# Varying a minibinder against a DUF7210 domain protein

The binder covered a surface on a DUF7210 domain-containing protein from Fusobacteriaceae where an exposed strand edge ran beside a helix rich in aspartate and lysine. Hydrophobic side chains lay between the two.

Target sequence: MKKCKVKITAIEYKGKIYKPGEIIQLDDKDAEDLIKSDFVTEIKSQFQEEKTPEELAFEKRRKELDDLNISELKEIAEDMDLELKVTRKAEIIEVIIEAEDEL

Starting 77-residue minibinder: SLAGYDIKLYFEIGGYFLVFAASKNGNVAARIRRLPGAVLSPEVRREMRDVISRFRRFALSRNGSLEEVDALEREIN

Co-folded model of the target and the binder:
């Protein structure tokens, strides 16, 4: 079993649906295949337990942005002078979060 | 019906609904449905090609059959 984070789209795995940003436990072969195809990223971190406050802040911000519609998210990106080359809501959210972290 | 598939990847891109599925035995399936009002713009087509390419890599890692993936790619070209 490997712990992974869902990247770009919802995954139904063994009857349960996981949204982008959620943690999914995958059998080793399934994880390998989904990582190689870039649908998930593996979570290998002793540091996740040590950096919980930072991780919680990112998760909270991601949820706040997910409550907005795409038009509102594009307005936020425009205010930050970001050029959006992606059209999916989850990808737009990640671009905004990455830019906010670099300020 | 995709009832026999353990892994399903759900996309909604520009009003198109795509489902990619895989079983533990290596079988894969790809389905597309156009929702009312959907337009296949250049941006939508590009994004669909990207996710199809990702699923192609996934399908190769599991079973090698690309028949449904190839058919789907032809539909959006």
């Amino acid at each position: 079993m490997k712990k992974c984070k869902v990247k770009i789209t919802a995954i139904e795995y063994k009857g349960k649906i996981y949204k982008p940003g959620e943690i999914i436990q995958l059998d080793d072969k399934d994880a390998e295949d989904l990582i190689k195809s870039d649908f998930v990223t593996e979570i290998k971190s002793q540091f996740q337990e040590e950096k919980t406050p930072e991780e919680l802040a990112f998760e909270k911000r991601r949820k706040e942005l997910d409550d907005l519609n795409i038009s509102e998210l594009k307005e936020i990106a425009e205010d930050m002078d970001l050029e959006l080359k992606v059209t999916r809501k989850a990808e737009i959210i990640e671009v905004i979060i990455e830019a906010e972290d670099e300020l | 019906s995709l009832a026999g598939y353990d892994i399903k990847l759900y996309f909604e891109i520009g009003g198109y609904f795509l489902v990619f599925a895989a079983s533990k035995n290596g079988n894969v399936a790809a389905r597309i449905r156009r929702l009312p009002g959907a337009v296949l713009s250049p941006e939508v087509r590009r994004e669909m090609r990207d996710v199809i390419s990702r699923f192609r890599r996934f399908a190769l890692s599991r079973n090698g059959s690309l028949e449904e993936v190839d058919a789907l790619e032809r539909e959006i070209n």

The binder's first strand paired with the backbone of target A10, E12 and K14, while its first helix lay along target K29 to F39. All structures and binding effects described here were predicted by computation and are not experimental findings.

Each design was made from the current lead and compared with it. Residues belong to the binder unless marked as the target's.

## F17->L/M48->I/S61->L

Our calculations indicated that these swaps favored complex formation. S61, on the first helix, had hydrogen-bonded to target K29 and D33. Leucine instead rested against target D33 and K36, plausibly covering their aliphatic portions. Positions 17 and 48 made no lasting target contact, and no swap could be credited alone. This design became the current lead.

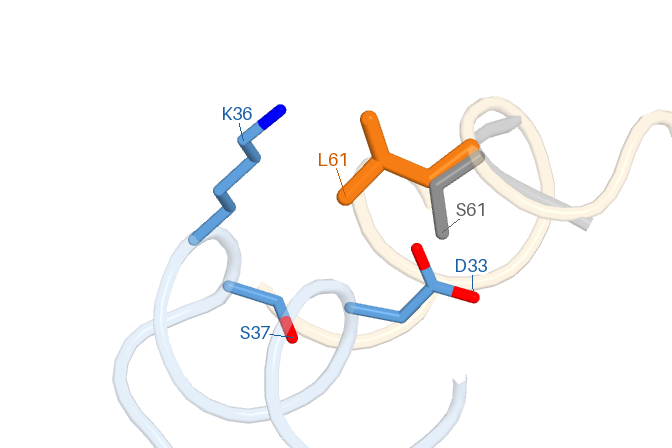
S61->L near target D33, K36 and S37, with the old side chain gray, the new one orange and target residues blue. Throughout, dashed lines are the polar contacts of just the one model drawn; the text counts only contacts that most of the models share.

## L17->F/F58->L/A59->V

Predicted affinity improved greatly over the current lead. F58 had spread across target D33, L34 and S37, whereas the smaller leucine met only target D33. Meanwhile I7 reached target L34 and V51 reached target I8, suggesting that removing the ring let neighboring surfaces settle together. Residues 17 and 59 stayed off the interface but may have acted indirectly. All three swaps were carried forward.

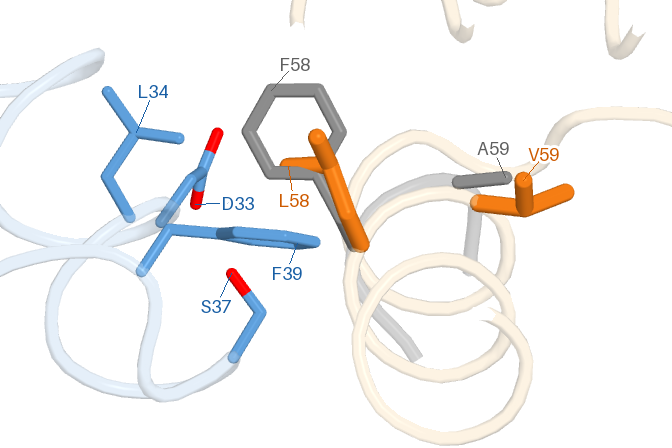
F58->L/A59->V with target D33, L34, S37 and F39.

## D6->E/S53->E/L58->F

In modelled binding, the advantage went to the current lead. The restored F58 regained target L34, while I7 lost that residue and V51 lost target I8, consistent with the ring hindering their approach. E6 formed a backbone hydrogen bond with target K14, apparently without compensating, and position 53 remained out of contact.

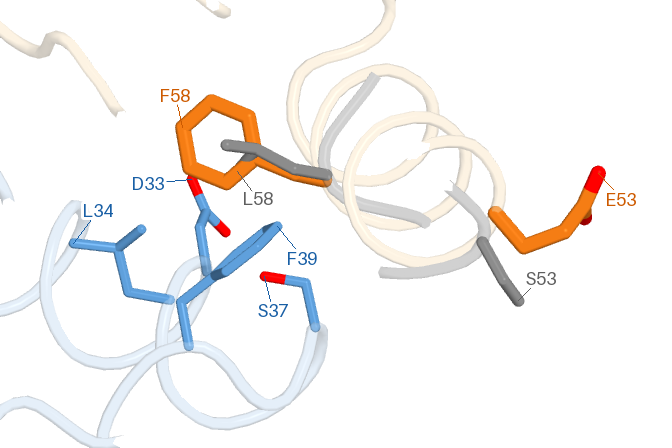
L58->F/S53->E with target D33, L34, S37 and F39.

## K24->H/R54->Q/L58->H

With these swaps, computed binding suffered badly. R54 had lain against target I8, D38 and F39, holding the aspartate through a salt bridge and a hydrogen bond to its backbone. Shorter, neutral glutamine still bonded to the target backbone but gave up the bridge and target I8. H24 lost the lysine's salt bridge to target D30, and H58 put a ring back against target L34. Lost charge pairing was a likely contributor.

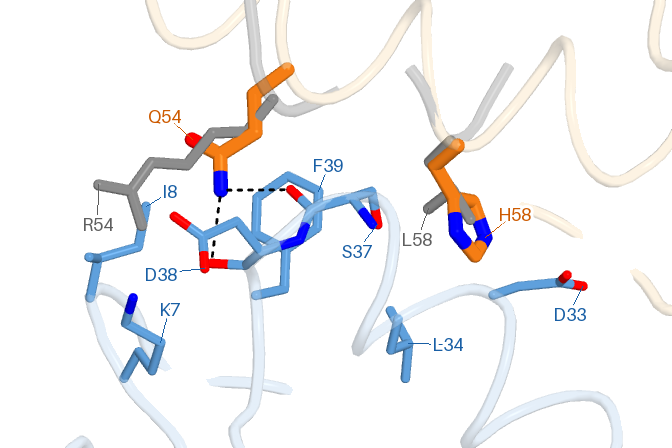
R54->Q/L58->H with target I8, D33, L34, D38 and F39.

## K24->H/R54->V/F55->M

Our calculations indicated that this combination strongly disfavored complex formation. The salt bridges from positions 24 and 54 disappeared again. Valine, short and nonpolar, retained only target F39, and M55 lost the phenylalanine's contact with that same ring. Both polar and hydrophobic recognition had therefore thinned.

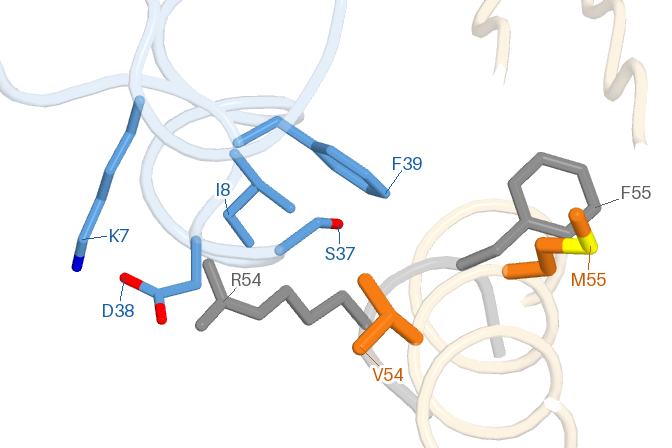
R54->V/F55->M with target I8, D38 and F39.

## R34->E/L58->F/R62->F

Predicted affinity fell far below that of the current lead. R62 had formed salt bridges with target D30 and D33, but phenylalanine, with no charge to offer them, merely grazed both. The return of F58 again coincided with I7 leaving target L34. Position 34 lay outside the interface, although its charge reversal could have mattered at a distance.

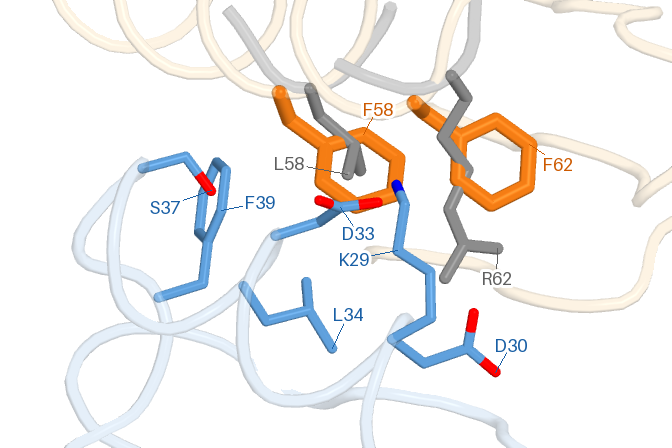
L58->F/R62->F near target D30, D33 and L34, with the old binder superimposed on the new pose.

## L9->Y/R54->K/L61->Y

The current lead held a wide advantage in predicted binding. The variant could not be placed reliably on the target, so its contacts offered no explanation. L9 had nestled against target I11 and F39, where a bulkier, more polar tyrosine might fit poorly, but the swaps at 54 and 61 also replaced interface residues.

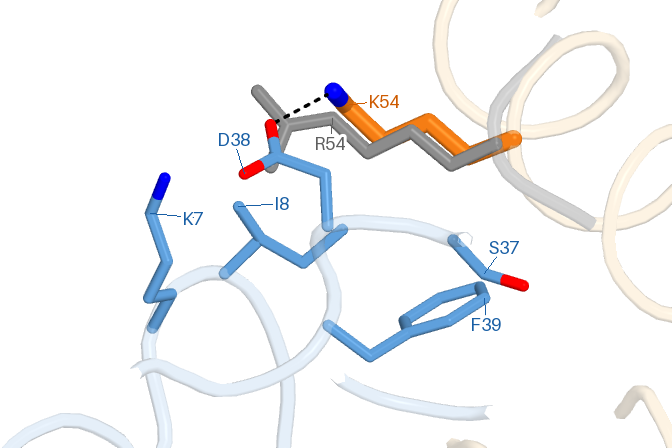
R54->K with target I8, D38 and F39.

## V39->E/R57->K/L61->S

Here modelled binding was essentially unaffected. K57 stayed against target S37 without the arginine's hydrogen bond to its backbone. S61 kept target D33 but released target K36, L58 gained target L34, and loop position 39 remained clear of the target. Neither R57 nor L61 thus seemed essential in this setting. The current lead was kept.

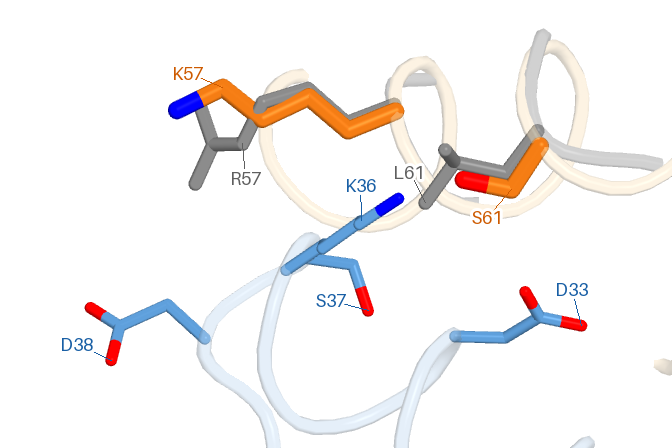
L61->S/R57->K with target D33, K36 and S37.

## L9->F/R57->K/L61->S

By our calculations, these swaps heavily disfavored the complex. F9 added target T9 and L34 to the leucine's partners, yet I7 lost target L34, Y10 lost its packing against target A10, and V51 lost target I8. Because the other two swaps had just been tolerated, F9 was the probable cause. Its ring may have propped the surrounding surfaces apart.

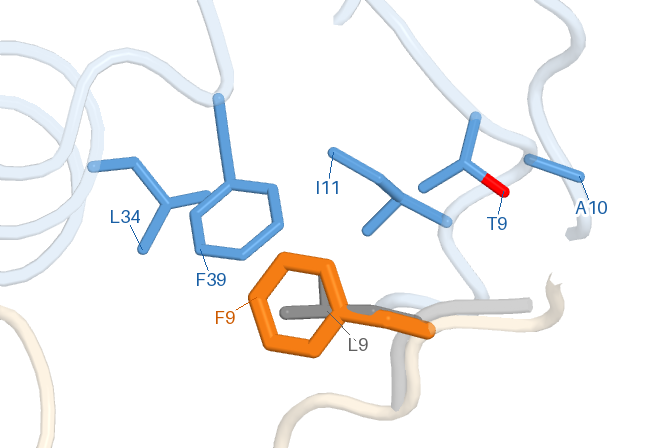
L9->F with target T9, I11, L34 and F39.

## R54->K/L61->G/R62->K

Computed affinity diminished sharply versus the current lead. K54 preserved the salt bridge to target D38 but not the bond to its backbone, and K62 held target D33 but not target D30. A lysine's single amino group apparently could not reproduce the branched hydrogen bonding of arginine. Glycine also removed the contacts at 61 and may have loosened the helix.

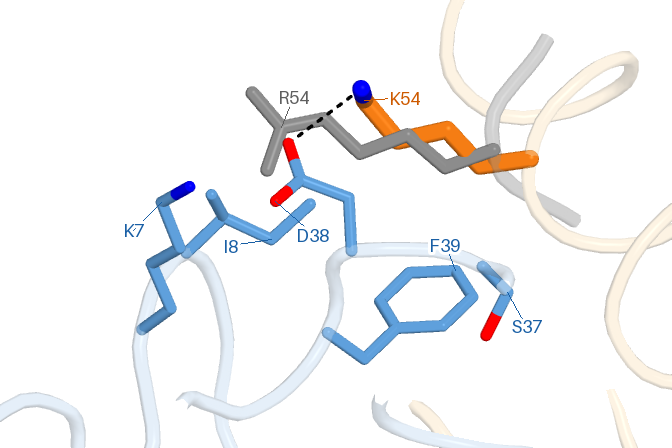
R54->K with target I8, S37, D38 and F39.

## F17->E/L61->S/E68->D

The predicted binding comparison went decisively to the current lead. S61 exchanged the leucine's packing for a hydrogen bond to target D33, and V51 left target I8 and F39. Direct contacts explained little, since S61 had been tolerated before and neither 17 nor 68 engaged the target. A charge replacing hydrophobic residue 17 may have disturbed the binder's own fold.

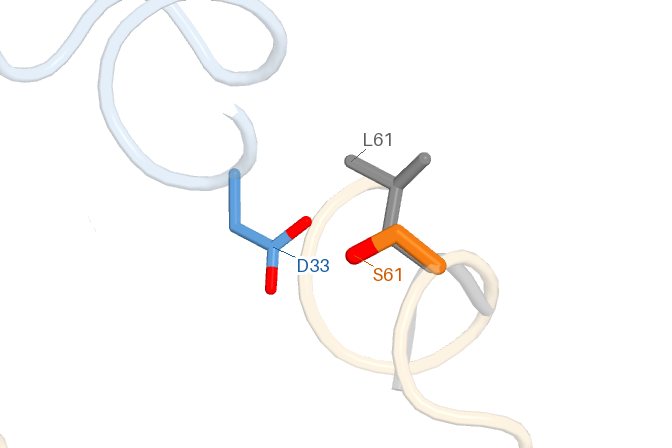
L61->S beside target D33, with the old binder superimposed on the new pose.

## Y10->M/V51->T/R54->H

With this set, predicted binding suffered. M10 maintained the strand pairing but lacked the tyrosine's hydrogen bond to target E12. The more polar T51 only brushed target I8 and F39, which valine had covered. H54 kept the arginine's packing without its salt bridge, so each swap surrendered something that could have contributed.

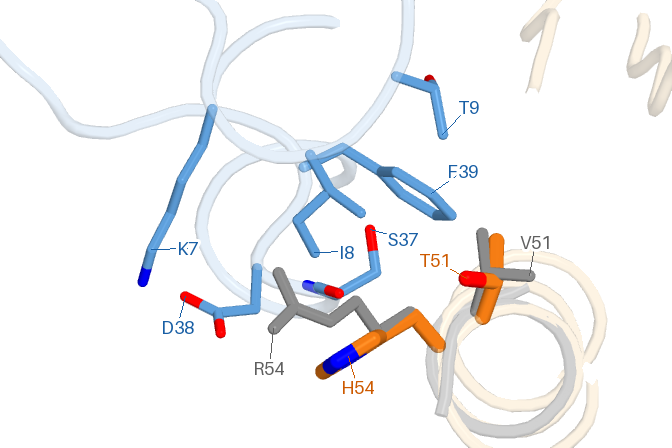
R54->H/V51->T with target I8, T9, D38 and F39.

## I7->V/L9->I/R54->F

Our calculations indicated that these swaps greatly disfavored association, and they yielded no trustworthy arrangement from which to read new contacts. I7 had reached target Y13, D30 and L34, a span that valine might not cover. Isoleucine altered the branching at 9, and F54 had no charge to pair with target D38.

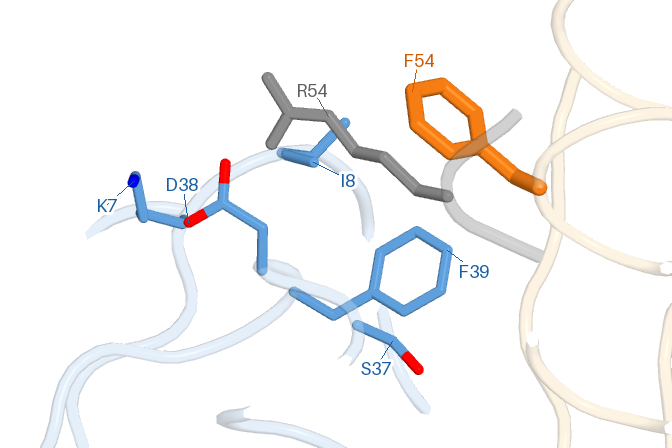
R54->F with target I8, D38 and F39.

## L9->F/R54->E/F55->V

Expected affinity dropped steeply from the current lead. E54 lost the salt bridge and was presumably repelled by target D38. The small V55 scarcely reached target F39. F9 again met target L34 as I7 lost it, repeating the earlier sign of crowding.

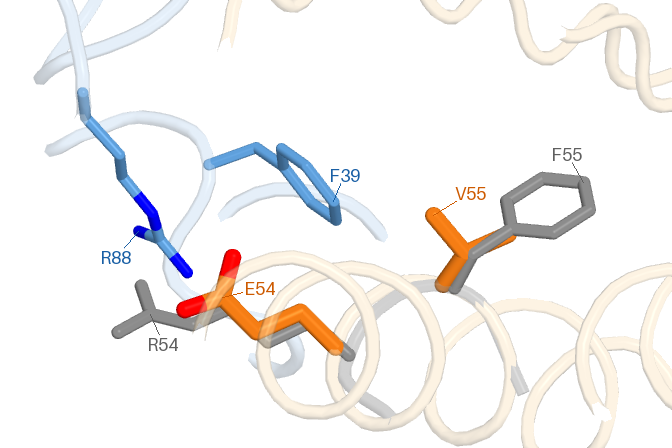
R54->E/F55->V with target F39 and R88, the old binder superimposed on the new pose.

## Y10->N/F55->V/R62->N

In computed binding, the current lead came out far ahead. N10 kept the backbone pairing with target A10 but lost target E12. N62 replaced the arginine's salt bridges with hydrogen bonds to target K29 and D33, probably a poorer match for the acidic patch. V55 still touched target F39, although V51 withdrew from target I8 and F39.

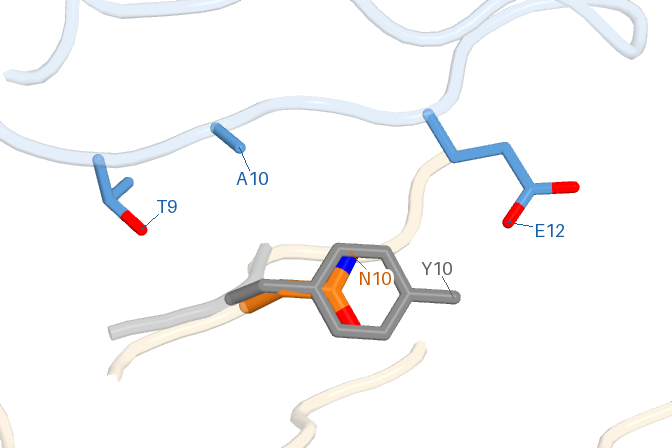
Y10->N with target T9, A10 and E12.

## L9->S/F55->L/L61->S

With these swaps, modelled binding weakened. S9 hydrogen-bonded to target T9 and the backbone of target A10, but no longer covered target I11 and F39. L55 only skimmed target F39, while S61 bonded to target D33. K8 also lost its salt bridge to target E12. The new hydrogen bonds seemingly did not repay these losses.

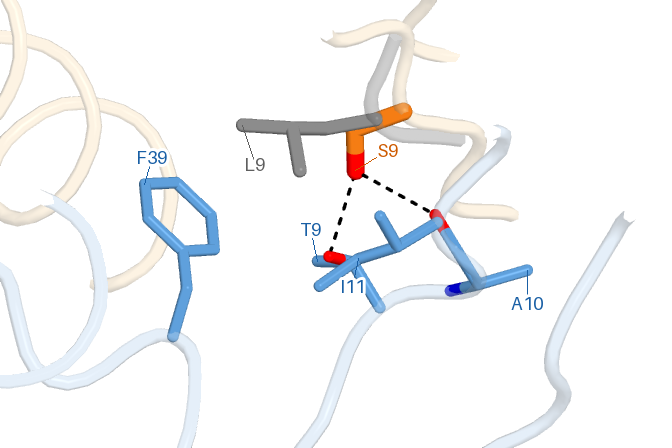
L9->S with target T9, A10, I11 and F39.

## The best design: M48->I/F58->L/A59->V/S61->L

The second design remained the best overall, with far better predicted binding than the start and a confidently modelled interface. Position 17 had returned to phenylalanine, leaving four net swaps.

Final sequence: SLAGYDIKLYFEIGGYFLVFAASKNGNVAARIRRLPGAVLSPEVRREIRDVISRFRRLVLLRNGSLEEVDALEREIN

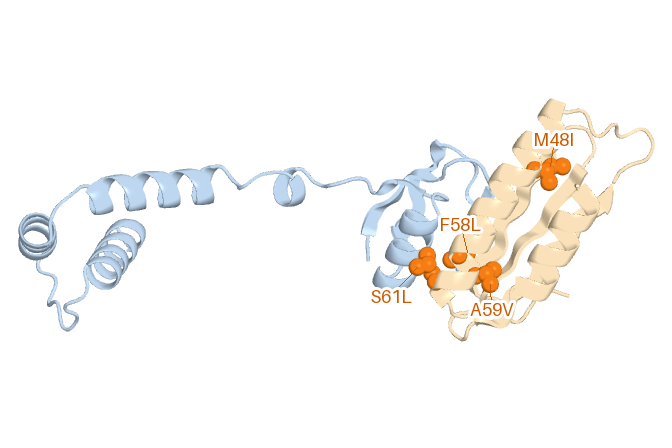
The final complex, with the target pale blue, the binder pale orange and side chains differing from the start as orange spheres.

## What the target wanted from a binder

The predictions favored a paired strand carrying moderately sized aliphatic residues, I7 and L9, against target I11, Y13, L34 and F39, with K8 and Y10 engaging target E12. On the helix, they favored nonpolar V51 against target I8 and F39, aromatic F55 against target F39, and leucine at 58.

Around this hydrophobic center, they favored R54 at target D38, R62 at target D30 and D33, and K24 at target D30. Every design replacing either arginine fared worse, even with lysine, although other swaps always came along. Lysine at 57 and serine at 61 were tolerated.

The predictions argued against rings at 9 or 58, polar residues at 9 or 51, smaller side chains at 10 or 55, and a charge at 17. Extra contacts from a single bulky residue were best avoided when its neighbors lost their own.